# Fitting a nanobody to a transposase domain

The target is a protein from a termite gut metagenome that contains a transposase IS111A/IS1328/IS1533 N-terminal domain. The site is a largely hydrophobic surface of strands and adjoining loops, with several charged residues.

Target sequence: MKKIIMGMDVSKQSVDVCVIFGDDILLEKQISNTISCIESFLQSFLKKHSFSVSDVLVCAEYTGKYTYPLCPSCRKVGVDLWLEPLRY

Starting nanobody: QVKLEESGGGLVQAGGSLRLSCAASGRDFSGGFAGWFRQTPGKERELVAAISTGGGSEHYADSVKGRFTISRDNAKSTVYLQMNSLKPEDTAVYYCAALKFARFKAYWGPGTQVTVSS

Structure prediction before any mutation:
């Protein structure tokens, strides 16, 4: 049951994160675009707010190679990832 | 600038069907996803279904898979939720939402009540 939507805007070196809970923006943050930083962010967020992995859907546009750290990070933590295909 | 308006809610008996519509005015749904959330009193809004604005990706909550279908009509800037095999536990206010990835803006409709009686 998804209560948390995390929009992630992926760039070469950074990820801009926007977290939506209900109709509120809960958090906006920029993190490094690495597996370790994304994994640490997700784990810290879940612990701080007492959410389970099943509460979260991460959403991002597929941007080719710059999205490569996002998928393994989400898989390691166990959160679902929705990658929006470009050019449909 | 995006205004969302839901329609199609109402009272229906268990096992019945409803089709919700969400029309966007001002701007289309492009650049993100559109979806349906629902909320019962005293609980947080929860995602029911979402559809990509650019392509054929769909996501459903486990509780509605196989019963609900999300779709869109880009020419009308409208997103639909077909709700079949309705159960009393589907009773909620259903909200349409659009999330734009550019600058991460979220837009919400005012909601439409769906009530499923036994």
């Amino acid at each position: 049951m998804k209560k948390i939507i995390m929009g992630m805007d992926v760039s070469k070196q950074s990820v801009d994160v926007c977290v939506i809970f209900g109709d509120d923006i809960l958090l906006e943050k920029q993190i490094s675009n690495t597996i370790s930083c994304i994994e640490s962010f997700l784990q810290s967020f879940l612990k701080k707010h007492s959410f389970s992995v099943s509460d979260v859907l991460v959403c991002a546009e597929y941007t080719g190679k710059y999205t490569y750290p996002l998928c393994p990070s989400c898989r390691k933590v166990g959160v679902d990832l929705w990658l929006e295909p470009l050019r449909y | 600038q995006v205004k969302l308006e839901e329609s199609g809610g109402g009272l229906v008996q268990a096992g019945g069907s409803l089709r919700l519509s969400c029309a966007a005015s001002g701007r289309d749904f492009s650049g993100g996803f559109a979806g349906w959330f629902r909320q019962t009193p005293g609980k947080e809004r929860e995602l029911v279904a979402a559809i990509s604005t650019g392509g054929g990706s769909e996501h459903y909550a486990d509780s509605v898979k196989g019963r609900f279908t999300i779709s869109r009509d880009n020419a009308k800037s409208t997103v639909y939720l077909q709700m079949n095999s309705l159960k009393p536990e589907d009773t909620a206010v259903y909200y349409c939402a659009a999330l734009k990835f550019a600058r991460f803006k979220a837009y919400w409709g005012p909601g439409t009540q769906v009530t499923v009686s036994s």

All structures and binding effects here come from a predictive model, not from experiments. Numbering is sequential along each chain, with no antibody scheme, and residues belong to the nanobody unless marked as the target's.

At the start, CDR1 and CDR2 gather around target W82, while CDR3 reaches target G7, C18 and C59. The framework also takes part, with F37 against target I5 and a salt bridge from R45 to target D23. Each trial modifies the parent, meaning the best design so far.

## Trial 1: L99->K and F104->V

Q: In CDR3, L99 grazes target I5 and I20, and F104 rests on target G7, M8 and C18. What do lysine and valine do here?

A: Predicted affinity falls, and the parent stays. No reliable pose emerges, but adding charge and shrinking a side chain probably suit this greasy patch poorly.

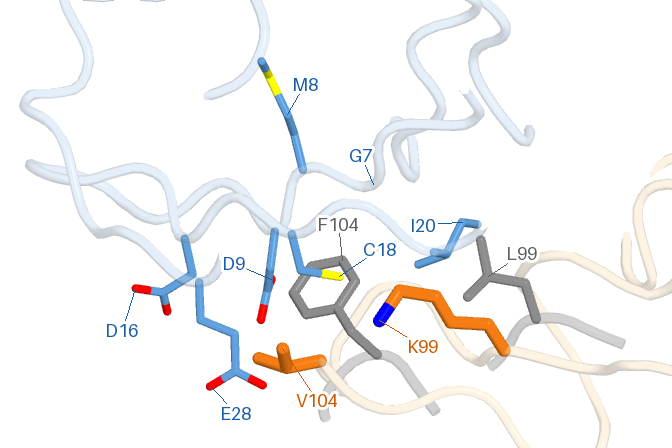
L99->K and F104->V near target G7, C18 and I20, with old side chains gray, new ones orange and target residues blue. In every panel, a dashed line is a polar contact in that particular model; the text goes by what most predictions agree on, which may be fewer bonds.

## Trial 2: G54->L and G55->Y

Q: In CDR2, G54 brushes target E84 and Y88, while G55 has no lasting contact. How do leucine and tyrosine compare?

A: They score below the parent and are dropped. The model cannot settle on a pose; the loop may need glycine's flexibility or small size.

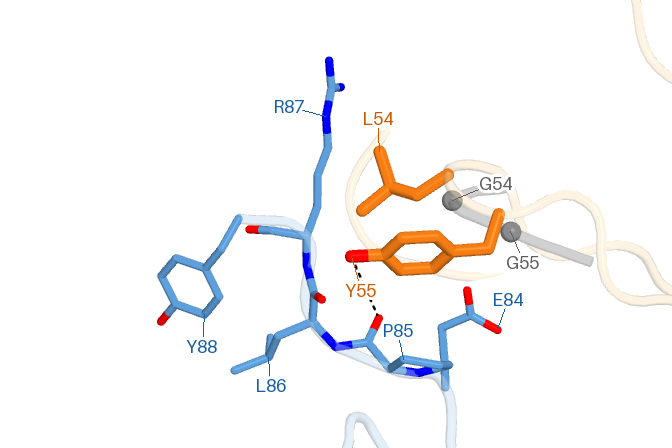
G54->L and G55->Y beside target E84 through Y88.

## Trial 3: G32->N and I51->Y

Q: G32 in CDR1 skims target E84, and I51 in CDR2 skims target W82. What follows from asparagine and tyrosine?

A: The pair is predicted to be tolerated, and the parent stays. N32 hydrogen-bonds to target E61, but Y51 finds no steady partner and F101 loses its packing against target E84. Gains and losses may cancel.

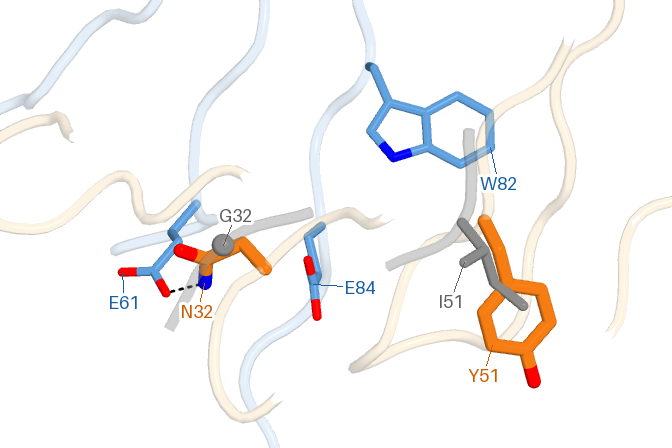
G32->N and I51->Y with target E61, W82 and E84.

## Trial 4: A50->Y and H59->V

Q: In CDR2, A50 lies against target W82 and H59 against target L57. What if they become tyrosine and valine?

A: The variant is inferior by the score and is set aside. Its pose is uncertain, though tyrosine may crowd the tryptophan.

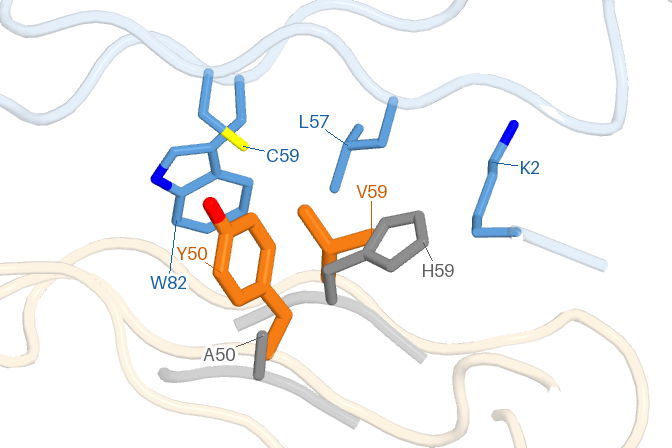
A50->Y and H59->V near target L57 and W82.

## Trial 5: T53->A and A106->F

Q: T53 in CDR2 just reaches target E84, as A106 in CDR3 does target I20. How do alanine and phenylalanine fare?

A: Predicted affinity rises sharply, making this the parent. F106 covers target I5 and I20, and the A53 backbone hydrogen-bonds to target E84. L99 now meets target C59, and W108 bonds to the backbone of target G22, although R45 loses packing and S52 its bond to target E84. The new ring plausibly fills a hydrophobic gap, but neither substitution is tested alone.

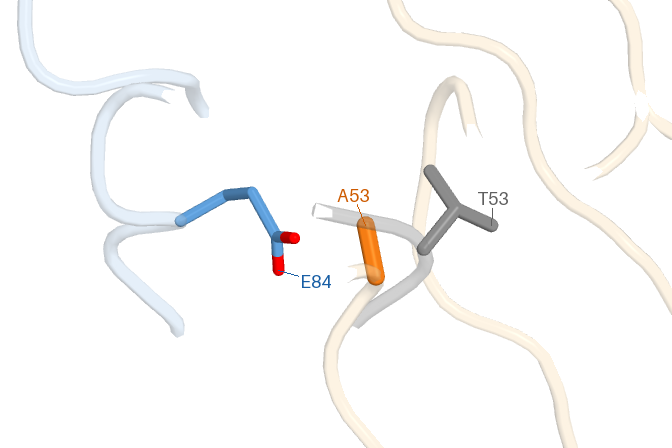
T53->A beside target E84.

## Trial 6: S57->L and E58->T

Q: In CDR2, S57 sits against target W82, which E58 only grazes. What do leucine and threonine bring?

A: The pair scores above the parent and is carried forward. L57 spans target W82 and P85, while T58 remains marginal. Leucine likely suits those rings better than serine does, though removing the charge at 58 may also matter.

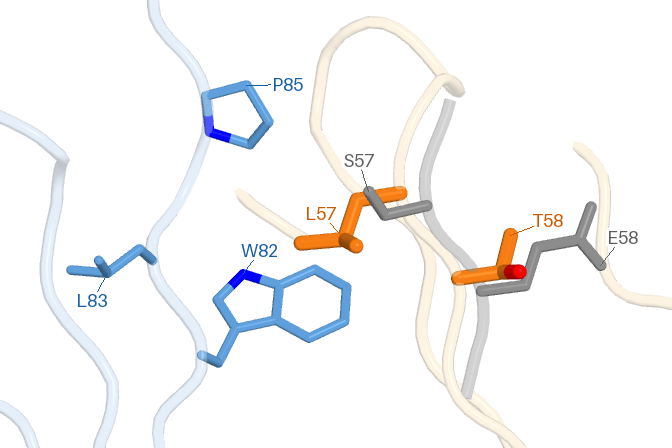
S57->L and E58->T with target W82, L83 and P85.

## Trial 7: G31->T and A102->R

Q: Neither G31 in CDR1 nor A102 in CDR3 holds a steady contact. What happens with threonine and arginine?

A: Predicted affinity is about level, so neither is kept. T31 only brushes target E61 and R87, and R102 finds no consistent partner.

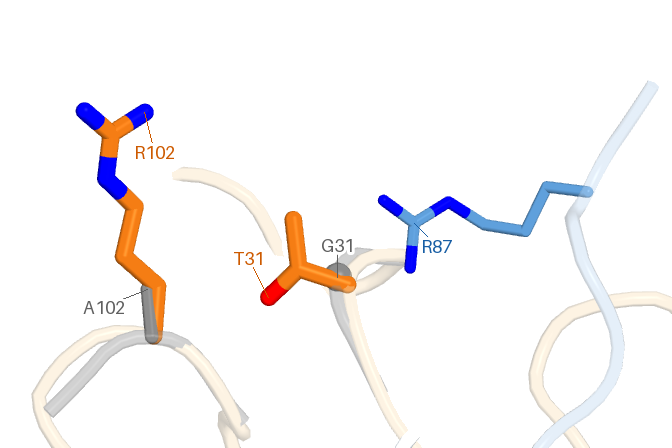
G31->T and A102->R, shown with target R87.

## Trial 8: D28->Y and A50->V

Q: D28 in CDR1 has no stable contact, while A50 rests on target W82. What is the effect of tyrosine and valine?

A: The pair is predicted to be severely damaging and is discarded. With no dependable pose, crowding of the tryptophan by branched valine is only a guess, and Y28 may contribute.

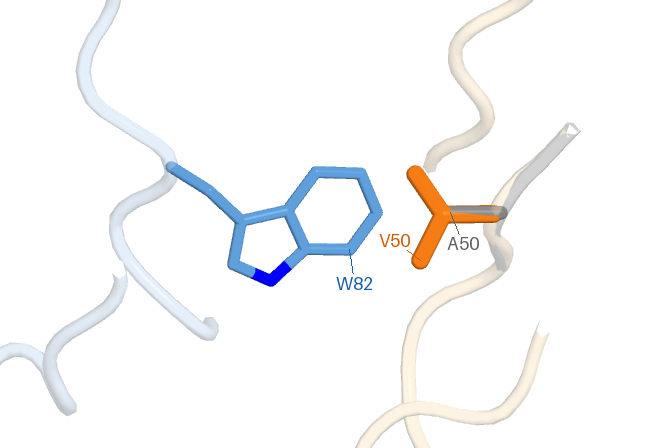
A50->V beside target W82, with the variant laid onto the parent's pose.

## Trial 9: G31->E and A50->I

Q: What if the uninvolved G31 becomes glutamate and A50, against target W82, becomes isoleucine?

A: Predicted affinity falls, and the parent stands. E31 stays free and I50 still meets target W82, but F106 loses its packing with target I20, and nanobody A61 with target M1. Extra bulk at 50 may shift the whole nanobody.

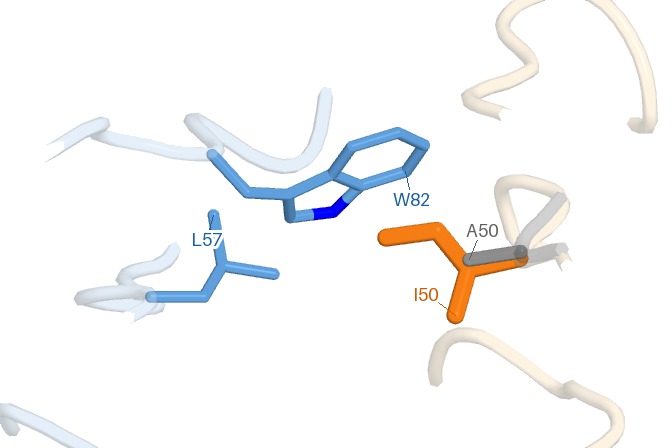
A50->I with target L57 and W82.

## Trial 10: A53->H and F101->L

Q: A53 bonds to target E84 and leans on target R87, while F101 in CDR3 covers target C59, A60, E61 and E84. How do histidine and leucine compare?

A: They are inferior by the score and are not adopted. Both keep the same partners, so the contacts do not explain the drop.

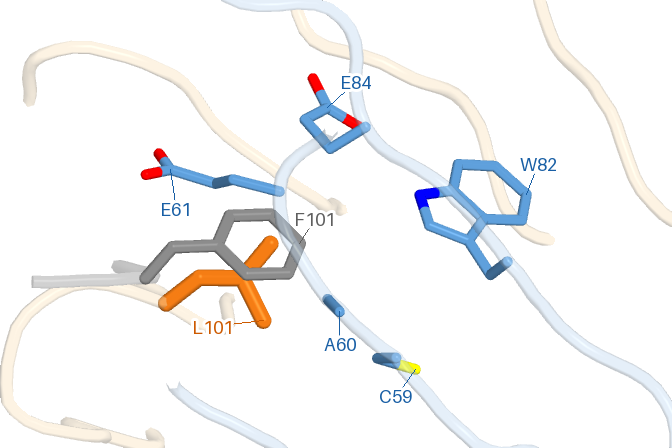
F101->L among target C59, A60, E61 and E84.

## Trial 11: F33->M and A53->L

Q: F33 in CDR1 contacts target C59 and W82, and A53 meets target E84 and R87. What changes with methionine and leucine?

A: The variant scores about even with the parent, which stays. Contacts persist, suggesting that methionine can stand in for the ring and that the backbone bond at 53 accepts a larger side chain.

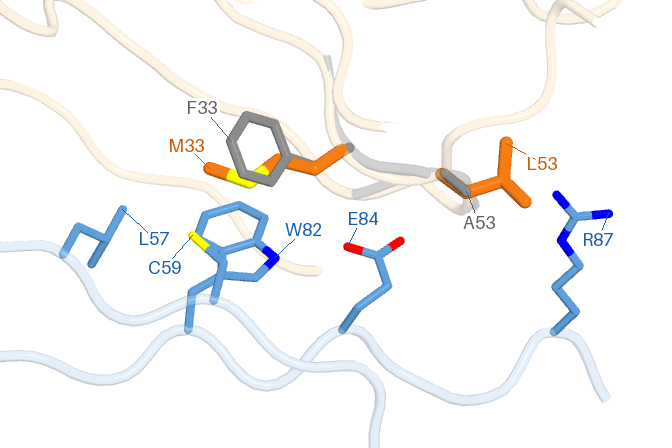
F33->M and A53->L with target C59, W82, E84 and R87.

## Trial 12: A53->S and T58->S

Q: A53 adjoins target E84 and R87, and T58 skims target W82. What does serine do at both?

A: Predicted affinity falls, leaving the parent in place. S53 adds a hydrogen bond to target E84 but gives up packing against target R87. The new bond may not repay the cost of displacing water.

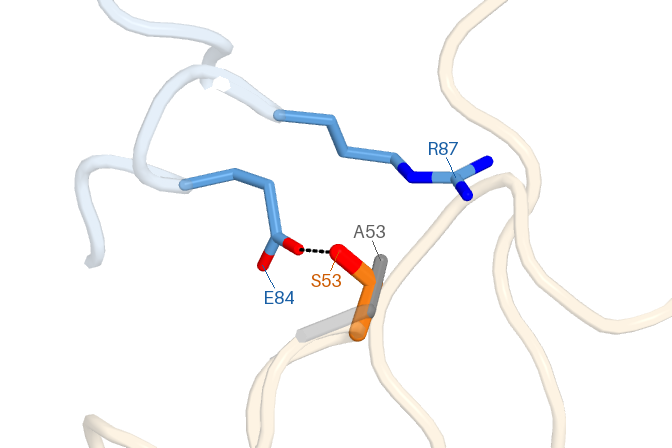
A53->S near target E84 and R87.

## Trial 13: A50->D and F106->R

Q: A50 faces target W82, and F106 covers target I5 and I20. How do aspartate and arginine fare?

A: They score far below the parent and are rejected. No trustworthy pose results, probably because both put charge against nonpolar surface.

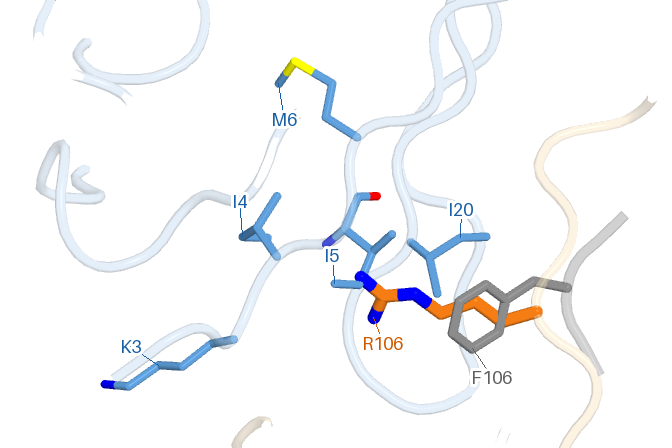
F106->R near target I5 and I20, with the variant laid onto the parent's pose.

## Trial 14: F101->I and F104->Q

Q: F101 lies across target C59 through E61 and E84, and F104 over target G7. What follows from isoleucine and glutamine?

A: The pair is predicted to be damaging and is dropped. I101 loses target E84, while Q104 meets target C18 and hydrogen-bonds to the backbone of target G7 and D16. Those bonds apparently cannot make up for the lost rings.

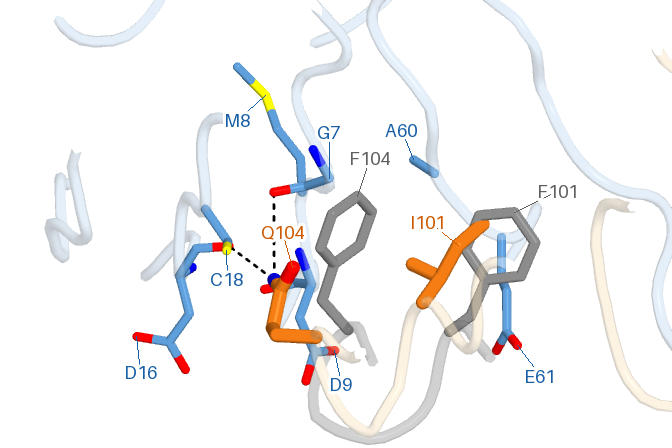
F101->I and F104->Q with target G7, D16, C18, A60 and E61.

## Trial 15: F104->Y and F106->W

Q: F104 sits over target G7, and F106 over target I5 and I20. What about tyrosine and tryptophan?

A: Predicted affinity falls steeply, and the parent remains. The pose is unresolved; the larger, more polar rings may not fit.

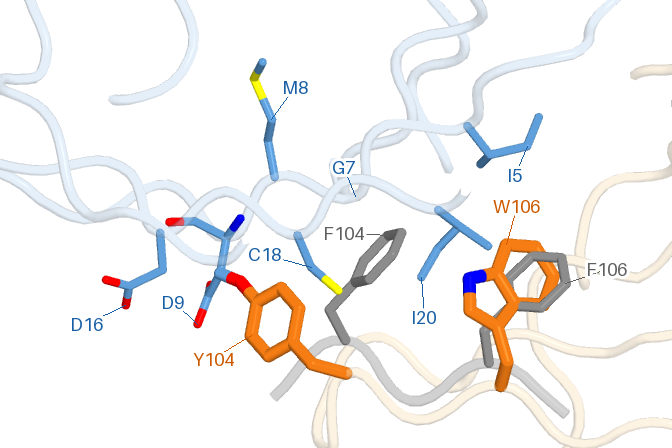
F104->Y and F106->W near target I5, G7, C18 and I20.

## Trial 16: L99->M and A102->R

Q: L99 rests on target C59, while A102 has no regular partner. What do methionine and arginine do?

A: The pair is predicted to be advantageous and joins the parent. M99 keeps target C59, and R102 grazes target D9. The R103 backbone now hydrogen-bonds to target D9, and F104 gains target I20, suggesting that CDR3 settles more closely. Arginine brought no gain in trial 7, which hints at methionine or the combination.

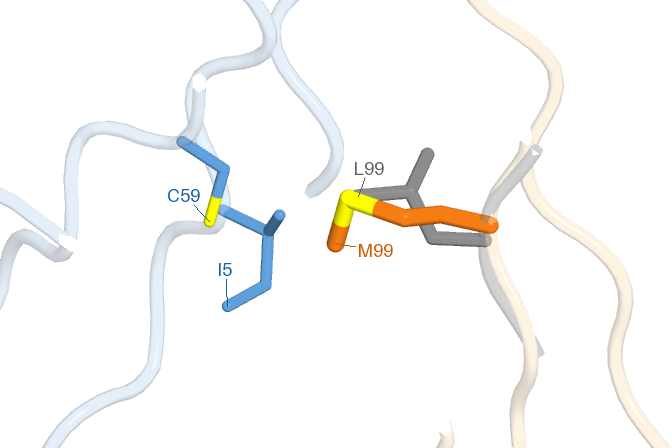
L99->M with target I5 and C59.

## Trial 17: F33->V and F106->V

Q: F33 leans on target W82, and F106 on target I5 and I20. What if both become valine?

A: The substitutions are predicted to be tolerated, but the parent stays. V33 meets target W82 and E84, V106 only brushes target I20, and CDR2 loses packing with target P85 and R87. New contacts from F104 to target I5 and W108 to target D23 may compensate.

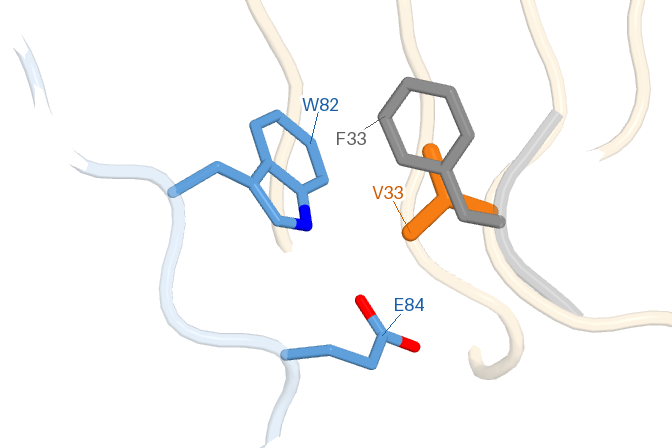
F33->V beside target W82 and E84.

## The resulting design

The best design comes from trial 16 and scores far above the start. It carries T53->A, S57->L, E58->T, L99->M, A102->R and A106->F.

Final sequence: QVKLEESGGGLVQAGGSLRLSCAASGRDFSGGFAGWFRQTPGKERELVAAISAGGGLTHYADSVKGRFTISRDNAKSTVYLQMNSLKPEDTAVYYCAAMKFRRFKFYWGPGTQVTVSS

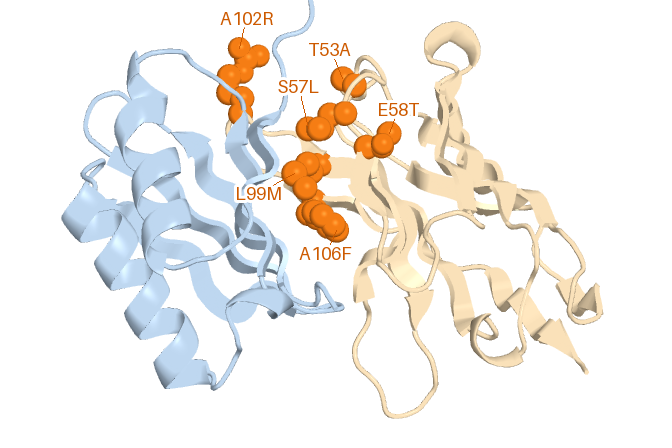
The final complex, with the target pale blue, the nanobody pale orange and side chains that differ from the start as orange spheres.

## What this target wants

The predictions favor a hydrophobic CDR3 across the strands: M99 on target C59, F101 over target C59 through E61, F104 on target G7, C18 and I20, and F106 on target I5 and I20. Around target W82, they favor a small A50 and nonpolar side chains at 33 and 57. Alanine suffices at 53, whose backbone bonds to target E84. The unvaried framework adds salt bridges from E44 to target K3 and R45 to target D23.

Because substitutions come in pairs, rules for single positions remain inferences. Position 33 appears to accept methionine or valine, and 106 valine. The predictions argue against enlarging A50, replacing F101 or F104, crowding the glycines at 54 and 55, putting tryptophan at 106, or placing charge at 50, 99 or 106. They also disfavor trading close packing for extra hydrogen bonds.